# Mutating a nanobody against a bacterial response regulatory domain

The starting design is a 125-residue nanobody that sits with all three CDR loops against a bacterial response regulatory domain-containing protein. Every structure and binding change here is computed, and none has been checked by experiment.

Target: MAKVLLVESDEGTRYLYKVAITFQRIDVEEAENLGQAIELLKRDKYDLVLFDIMTEDFDNLNIFDELKKAKDGIPVVIVSDLKNSSAMKHASILGACDYLVKSENTIGDIIKRVRSIVDDKAKA

Starting binder: QVQLVETGGGLVQTGGSLRLSCKASGRSISNYAMGWFRQAPGKERDFVAKISPSGNLITYADSVKGRFTISRDNASNMVYLLMNNLKPEDTAVYYCAAARYGFFGLEEEEDADYWGQGTQVTVSS

Here is the predicted structure of the unmutated complex.
């Protein structure tokens, strides 16, 4: 069964994501912030990282560096309220798999993308 | 299996424009990072542009920034490269490429999982 690391600081939003992910029969581990996410990544294996970056700044490059150092790579999908070229350019430079804007994507849209990536990875 | 077929190449004068198309079949490209590479005679296959599955992340090689535009249409399984203000040094065989994960690049030849057969672009002075 696929396992997703969900990084989301807002408790309500984190719950909604968890329910949606679990409904798709995907295991989910939750992190409230980047510090927790880094600890979890060091202790367990994940098929995808779903980062909802709201109040954490994009200047925290360590998480992407840690993911880049892994030979197998973990797909990282960024979710954000920010719809600007600077944020998207930073995500591209850091090598994120994709960037989804929350105002343009429902939770269902986001989880559909997560399911699709996880399914494609499993076929590899 | 993903099969990629490029079209739209040809002969064009300096300063002209071309639009390349890449039709994917066998599998939807909606989860793939897609890109364009080019190979001039006697040279290695070089990165041109890449686009993430959603279309929100785009990277260009420095030599084509401001002149080329990559785009995709996941519903029709198509990828495009609009090439404006073409120069003789843009002369090359252009290849469409696909990679399952966009995180680790699609900027080096070995990063791609699938390749098209290529289409020739020739820019005359």
């Amino acid at each position: 069964m696929a396992k997703v690391l969900l990084v989301e600081s807002d408790e309500g939003t984190r719950y909604l994501y968890k329910v949606a992910i679990t409904f798709q029969r995907i295991d989910v581990e939750e992190a409230e912030n980047l510090g927790q996410a880094i600890e979890l990544l060091k202790r367990d294996k994940y098929d995808l990282v779903l980062f909802d970056i709201m109040t954490e700044d994009f200047d925290n490059l360590n998480i992407f560096d840690e993911l880049k150092k892994a030979k197998d790579g973990i797909p990282v999908v960024i979710v954000s309220d920010l719809k600007n070229s600077s944020a998207m350019k930073h995500a591209s430079i850091l090598g994120a798999c994709d960037y989804l804007v929350k105002s343009e994507n429902t939770i269902g849209d986001i989880i559909k993308r997560v399911r699709s990536i996880v399914d494609d990875k499993a076929k590899a | 299996q993903v099969q990629l077929v490029e079209t739209g190449g040809g002969l064009v004068q300096t300063g002209g424009s071309l639009r390349l198309s890449c039709k994917a079949s066998g599998r939807s490209i909606s989860n793939y990072a897609m890109g364009w590479f080019r190979q001039a005679p006697g040279k290695e296959r070089d990165f041109v542009a890449k686009i993430s599955p959603s279309g929100n992340l785009i990277t260009y090689a420095d030599s084509v920034k401001g002149r080329f535009t990559i785009s995709r249409d996941n519903a029709s399984n198509m990828v495009y490269l609009l090439m404006n203000n073409l120069k003789p040094e843009d002369t090359a065989v252009y290849y469409c490429a696909a990679a399952r994960y966009g995180f680790f690049g699609l900027e080096e030849e070995e990063d791609a999982d699938y390749w098209g057969q290529g289409t020739q672009v020739t820019v005359s002075s």

Numbering is sequential along each chain, not an antibody scheme. In CDR2, Ser52, Pro53, Ser54, Asn56 and Leu57 gather around target Asp98 and the strand beginning at Tyr99. CDR1 reaches the target helix carrying Arg113, Ser116 and Asp120, while CDR3 rests near that helix's end and target Pro75.

## 1. Position 105

The first mutant has aspartate in place of Gly105, a CDR3 residue with no steady target contact. The predicted effect is favorable for binding, and this becomes the working design. Asp105 finds no lasting partner either, so the contacts don't explain the gain.

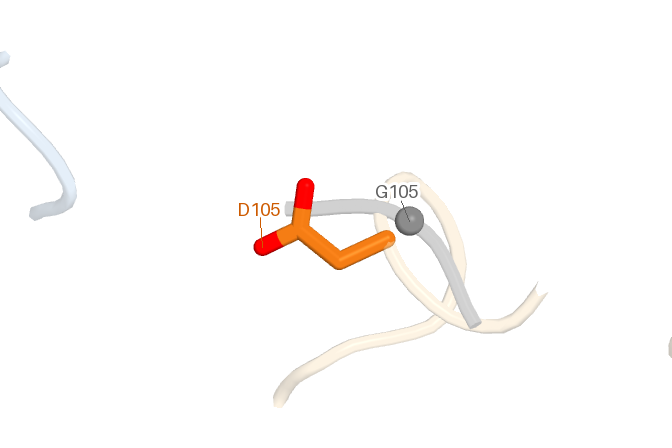
Aspartate in place of Gly105, with no target residue near enough to draw; close-ups show old side chains gray, new ones orange and target residues blue. These views use one predicted model apiece and draw its polar contacts as dashes; the text follows the consensus of the predictions, so the two can differ.

## 2. Positions 31, 102 and 104

Isoleucine goes in place of Asn31, leucine in place of Gly102 and serine in place of Phe104. Asn31 hydrogen-bonds to target Ser116, Gly102 has no partner, and Phe104 grazes target Ser92, Gly95 and Ala96.

Calculations indicate a roughly neutral change, so the working design stays. Ile31 packs against target Ser116, Ile117 and Asp120, and Ser104 against target Gly95, perhaps offsetting the lost bond.

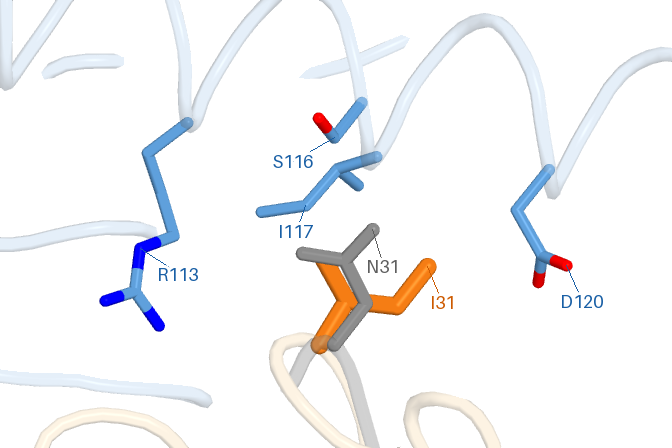
Isoleucine in place of Asn31, beside target Ser116, Ile117 and Asp120.

## 3. Position 56

Next comes aspartate in place of Asn56, which touches target Met88 and hydrogen-bonds to the target's Tyr99 backbone. This is a large predicted loss for binding.

Asp56 shifts toward target Val101 and Asn105, close to negatively charged Glu104, and binder Ser52 loses target Asp98. Charge repulsion and the missing amide donor are likely causes.

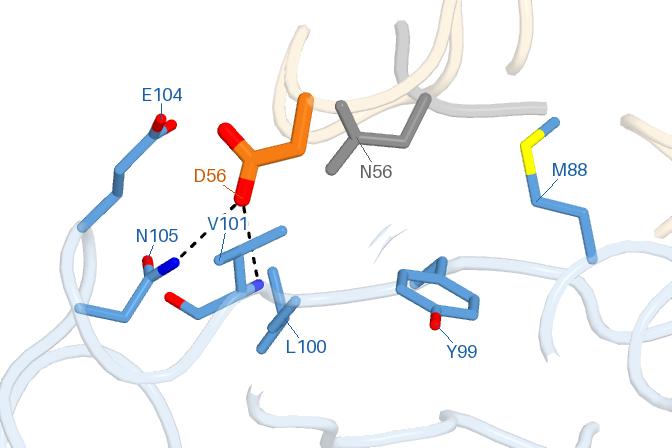
Aspartate in place of Asn56, near target Tyr99, Val101 and Glu104.

## 4. Position 54

This mutant has isoleucine in place of Ser54, which hydrogen-bonds to target Asp98 and the Tyr99 backbone. The predicted advantage goes to the working design, by far. No reliable bound arrangement emerges, plausibly because isoleucine removes the hydroxyl and crowds a tight polar site.

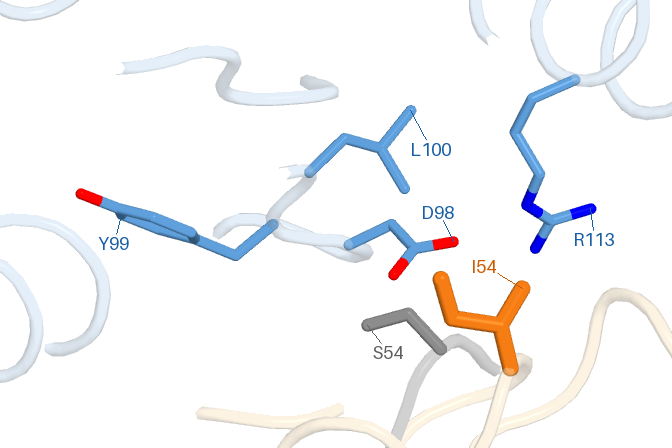
Isoleucine in place of Ser54, with target Asp98, Tyr99 and Leu100.

## 5. Positions 32, 53 and 100

Here we have arginine in place of Tyr32, leucine in place of Pro53 and lysine in place of Arg100. Tyr32 has no steady partner, Pro53 lies against target Asp98 and Arg113, and Arg100 against target Asp120.

The computed effect is unfavorable for binding. Leu53 reaches target Cys97, Asp98 and Ile117, while Arg32 and Lys100 stay unengaged. Losing proline's rigidity may matter, though no mutation is isolated.

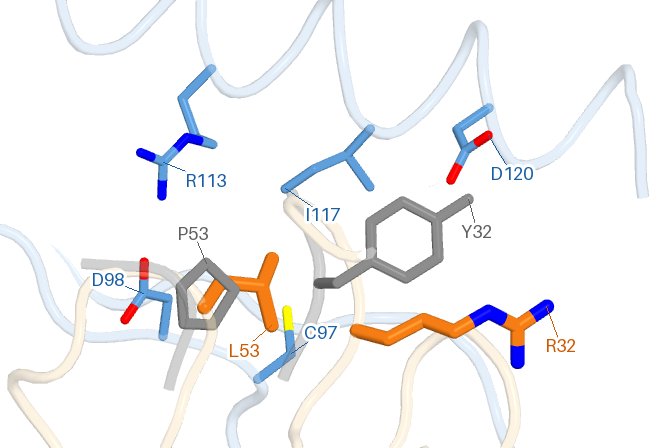
Leucine in place of Pro53 and arginine in place of Tyr32, with target Cys97, Asp98 and Ile117.

## 6. Positions 27, 54 and 104

Take leucine in place of Arg27, isoleucine in place of Ser54 and glycine in place of Phe104. Arg27 no longer holds its initial salt bridge to target Asp120, Ser54 bonds to target Asp98 and Tyr99, and Phe104 only brushes the surface.

Calculations indicate that the set strongly disfavors complex formation. Ile54 keeps the backbone bond to target Asp98 but loses the hydroxyl's bonds. Given mutant 4, that probably suffices.

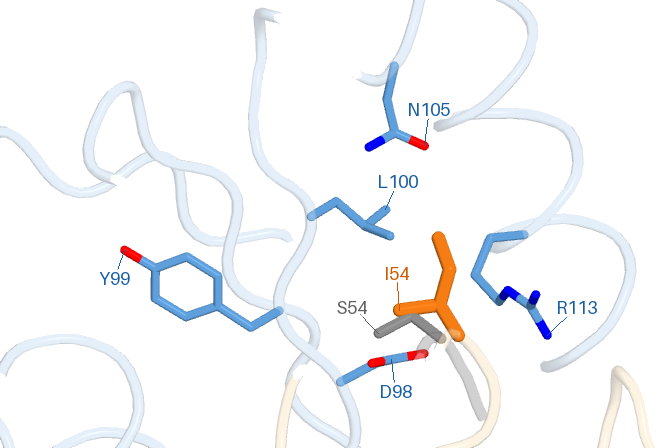
Isoleucine in place of Ser54, beside target Asp98 and Leu100.

## 7. Position 53

Now try serine in place of Pro53, which rests against target Asp98 and Arg113. It is a predicted loss for binding, even though Ser53 hydrogen-bonds to both. As in mutant 5, the proline ring may be needed to hold CDR2 in shape.

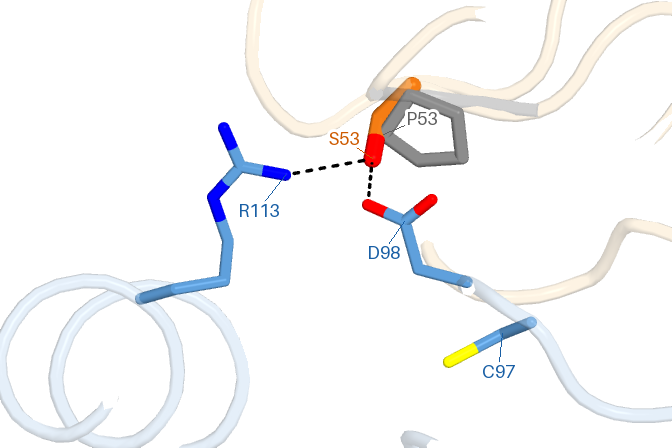
Serine in place of Pro53, with target Asp98 and Arg113.

## 8. Positions 30, 57 and 104

This one has phenylalanine in place of Ser30, glutamate in place of Leu57 and tyrosine in place of Phe104. Of the old residues, only Leu57 is firmly engaged, covering target Met88, Ala96, Asp98 and Tyr99.

The working design has a large predicted advantage. Both new aromatics gain packing, but Glu57 keeps only target Met88 and Tyr99, and neighboring CDR2 contacts loosen. A carboxylate probably suits neither the hydrophobic patch nor target Asp98.

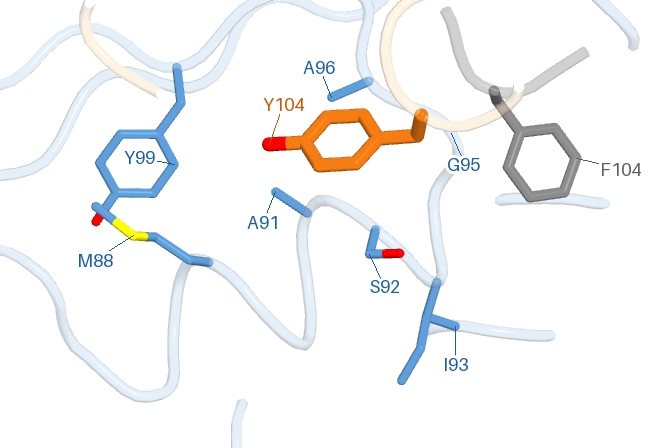
Tyrosine in place of Phe104, by target Ala91, Ser92, Gly95 and Ala96.

## 9. Positions 32, 102, 104 and 110

Histidine goes in place of Tyr32, leucine in place of Gly102, and serine in place of both Phe104 and Glu110. The old residues at most skim the target.

The predicted effect is favorable for binding, and all four carry forward. Only Leu102 engages, lying against target Ser116 and Asp120 and bonding to the latter through its backbone. It may be the driver, but mutant 2 had Leu102 and Ser104 without benefit, so context seems to matter.

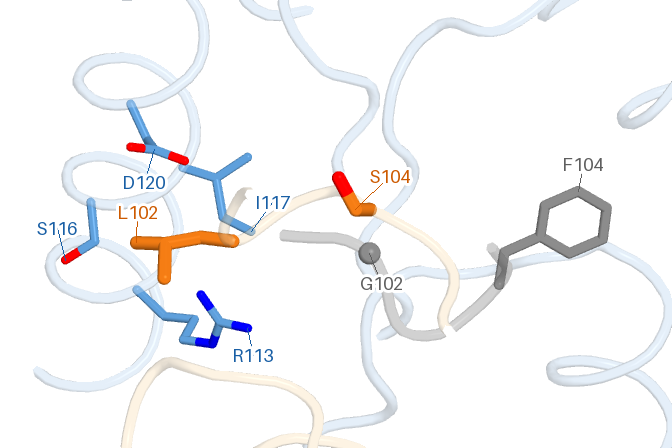
Leucine in place of Gly102 and serine in place of Phe104, with target Ser116 and Asp120 and the old binder laid onto the new pose.

## 10. Positions 52, 53, 101 and 102

The mutations are arginine in place of Ser52, glutamate in place of Pro53, proline in place of Tyr101 and tyrosine in place of Leu102. The first two old residues contact target Asp98, the others target Asp120.

Calculations indicate that this strongly disfavors complex formation. The mutant has no convincing pose, perhaps because both contact patches are disturbed together.

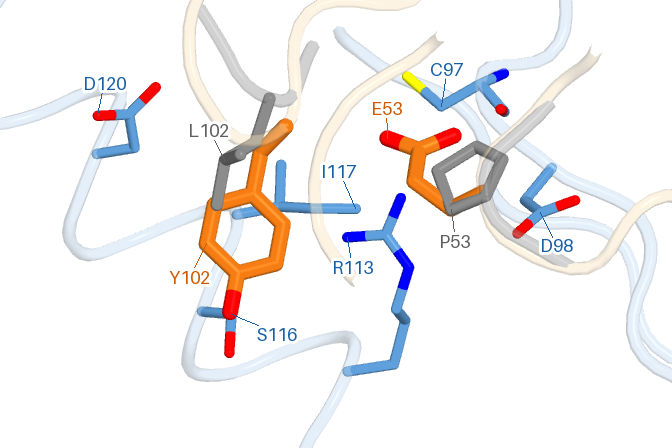
Tyrosine in place of Leu102 and glutamate in place of Pro53, laid onto the earlier pose, with target Asp98 and Asp120.

## 11. Positions 54, 57, 101 and 103

CDR2 gets alanine in place of Ser54 and tryptophan in place of Leu57, both partners of target Asp98 and Tyr99. CDR3 gets threonine in place of Tyr101 and serine in place of Phe103, both touching target Asp120 and Ala124.

This is a large predicted loss, with no trustworthy pose to inspect. Losing the Ser54 hydroxyl is one suspect among several.

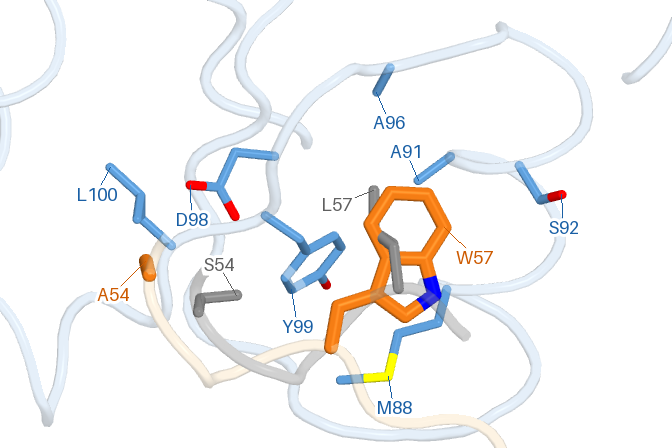
Tryptophan in place of Leu57 and alanine in place of Ser54, with target Met88, Asp98 and Tyr99.

## 12. Positions 53, 54 and 101

Consider histidine in place of Pro53, tyrosine in place of Ser54 and methionine in place of Tyr101. The old CDR2 pair holds target Asp98, and Tyr101 meets target Asp120 and Ala124.

The prediction heavily favors the working design. No dependable pose appears, and I suspect the larger rings cannot fit around target Asp98.

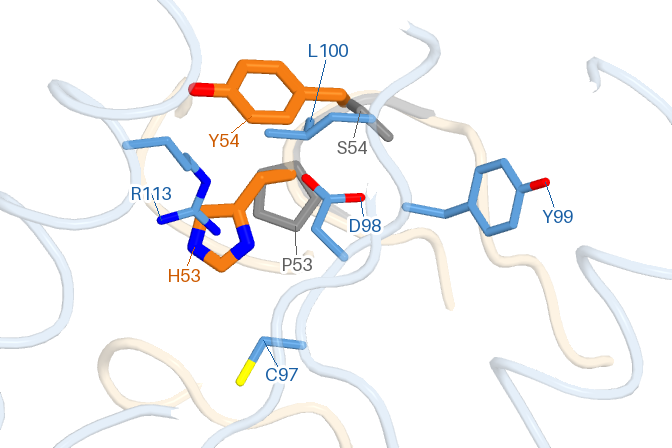
Tyrosine in place of Ser54 and histidine in place of Pro53, laid onto the earlier pose, with target Asp98 and Tyr99.

## 13. Position 103

Here asparagine goes in place of Phe103, which contacts target Pro75, Asp120, Lys121 and Ala124. The mutation is predicted to be about binding-neutral and isn't kept. Asn103 holds none of those contacts, suggesting that the phenyl ring contributes little.

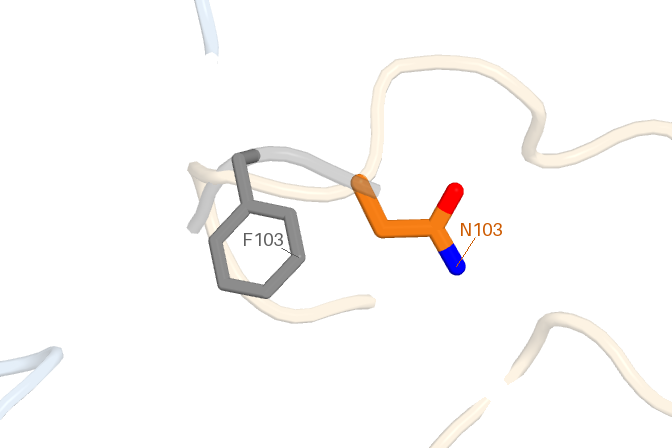
Asparagine in place of Phe103, with the old binder laid onto the new pose and no target residue near enough to draw.

## 14. Positions 101, 102 and 105

We now put tryptophan in place of Tyr101, glycine in place of Leu102 and proline in place of Asp105. Tyr101 and Leu102 both touch target Asp120, while Asp105 has no partner.

Calculations indicate that these disfavor complex formation. Trp101 only grazes the target, and Gly102 and Pro105 make no steady contact. Undoing mutations from both earlier gains is a plausible cause.

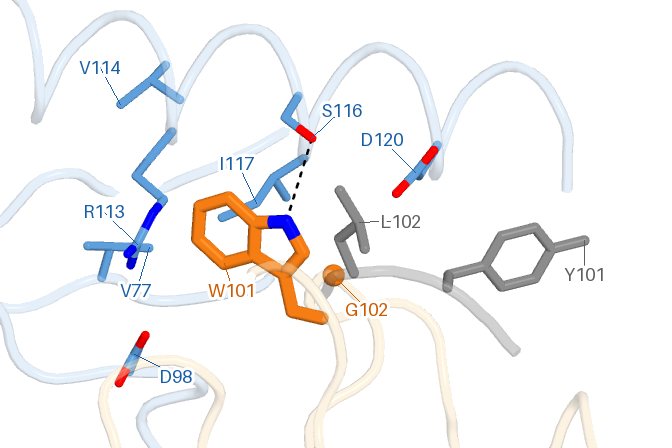
Tryptophan in place of Tyr101 and glycine in place of Leu102, with target Ile117 and Asp120 and the old binder laid onto the new pose.

## 15. Positions 31, 101 and 103

This mutant has isoleucine in place of Asn31, lysine in place of Tyr101 and tryptophan in place of Phe103. Asn31 brushes target Arg113 and Ser116, and the old aromatics share target Asp120 and Ala124.

It is a predicted gain for binding and becomes the working design. Ile31 and Lys101 touch lightly, while Trp103 settles against target Pro75, Ile117 and Lys121. The larger ring may cover this nonpolar patch better, and lysine may complement target Asp120, but neither is tested alone.

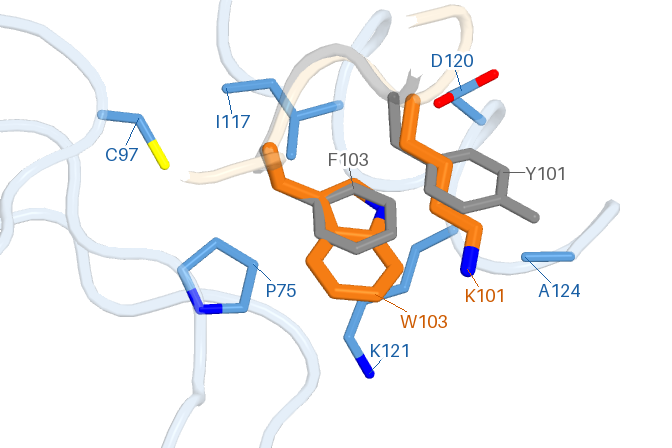
Tryptophan in place of Phe103 and lysine in place of Tyr101, with target Pro75, Ile117, Asp120 and Lys121.

## 16. Position 54

Tyrosine goes in place of Ser54, which still bonds to target Asp98 and Tyr99. The computed advantage lies with the working design, by a wide margin. Tyr54 leans on target Asp98 and Leu100 without those bonds, and binder Ser52 loses its hold too. Packing apparently cannot replace this network.

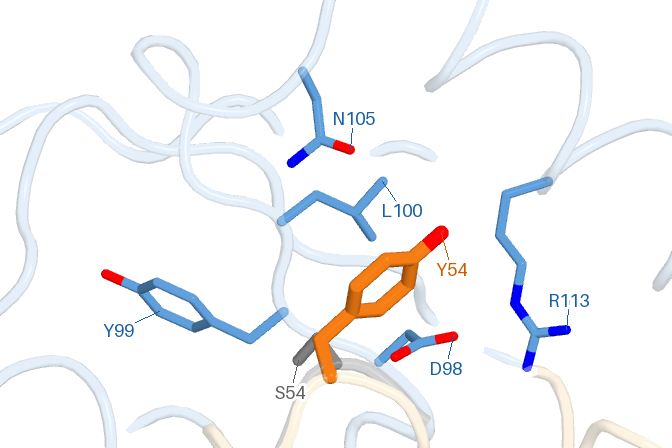
Tyrosine in place of Ser54, beside target Asp98, Tyr99 and Leu100.

## 17. Positions 30, 52, 56 and 101

Take leucine in place of Ser30, lysine in place of Ser52, phenylalanine in place of Asn56 and arginine in place of Lys101. Ser52 bonds to target Asp98 and Asn56 to the target's Tyr99 backbone, while the others make glancing contact.

The predicted effect is strongly unfavorable for binding. Lys52 turns to target Ala96 and Cys97, and Phe56 spreads over target Met88, Tyr99 and their neighbors. Losing both original hydrogen bonds probably outweighs that.

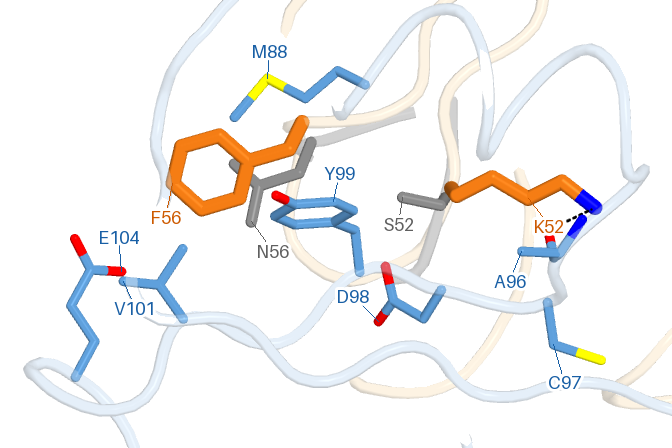
Phenylalanine in place of Asn56 and lysine in place of Ser52, with target Met88, Ala96, Asp98 and Tyr99.

## The overall best design

Mutant 15 is the best, with a confidently modelled interface and far better predicted binding than the start. It carries Ile31, His32, Lys101, Leu102, Trp103, Ser104, Asp105 and Ser110.

Final binder: QVQLVETGGGLVQTGGSLRLSCKASGRSISIHAMGWFRQAPGKERDFVAKISPSGNLITYADSVKGRFTISRDNASNMVYLLMNNLKPEDTAVYYCAAARKLWSDLEEESDADYWGQGTQVTVSS

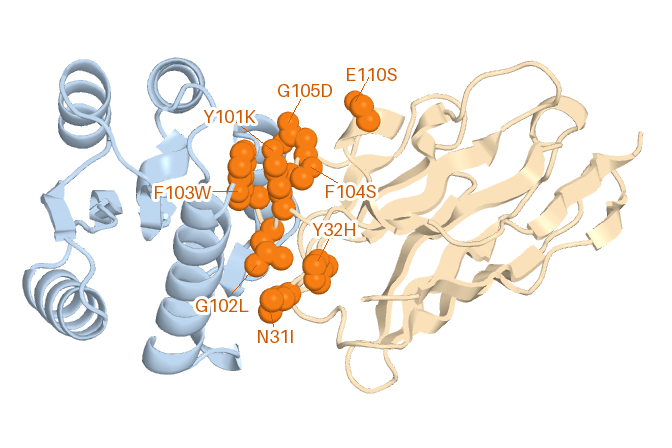
The final complex, with the target pale blue, the binder pale orange and side chains that differ from the start as orange spheres.

## What this target wants

The predictions favor an intact CDR2. That means small hydroxyl side chains at binder positions 52 and 54 for target Asp98, proline at 53, a neutral amide at 56 for the target's Tyr99 backbone, and leucine at 57 over target Met88, Ala91 and Ala96.

CDR3 has more room for change. The favored combinations put leucine at 102 against target Ser116 and Asp120, and tryptophan at 103 against target Pro75, Ile117 and Lys121. Aspartate at 105 helps without steady contact.

The predictions argue against bulk at binder positions 52 to 54 and negative charge at 56 or 57. Be wary of extra packing that costs CDR2 its hydrogen bonds, since that trade is consistently predicted to weaken binding.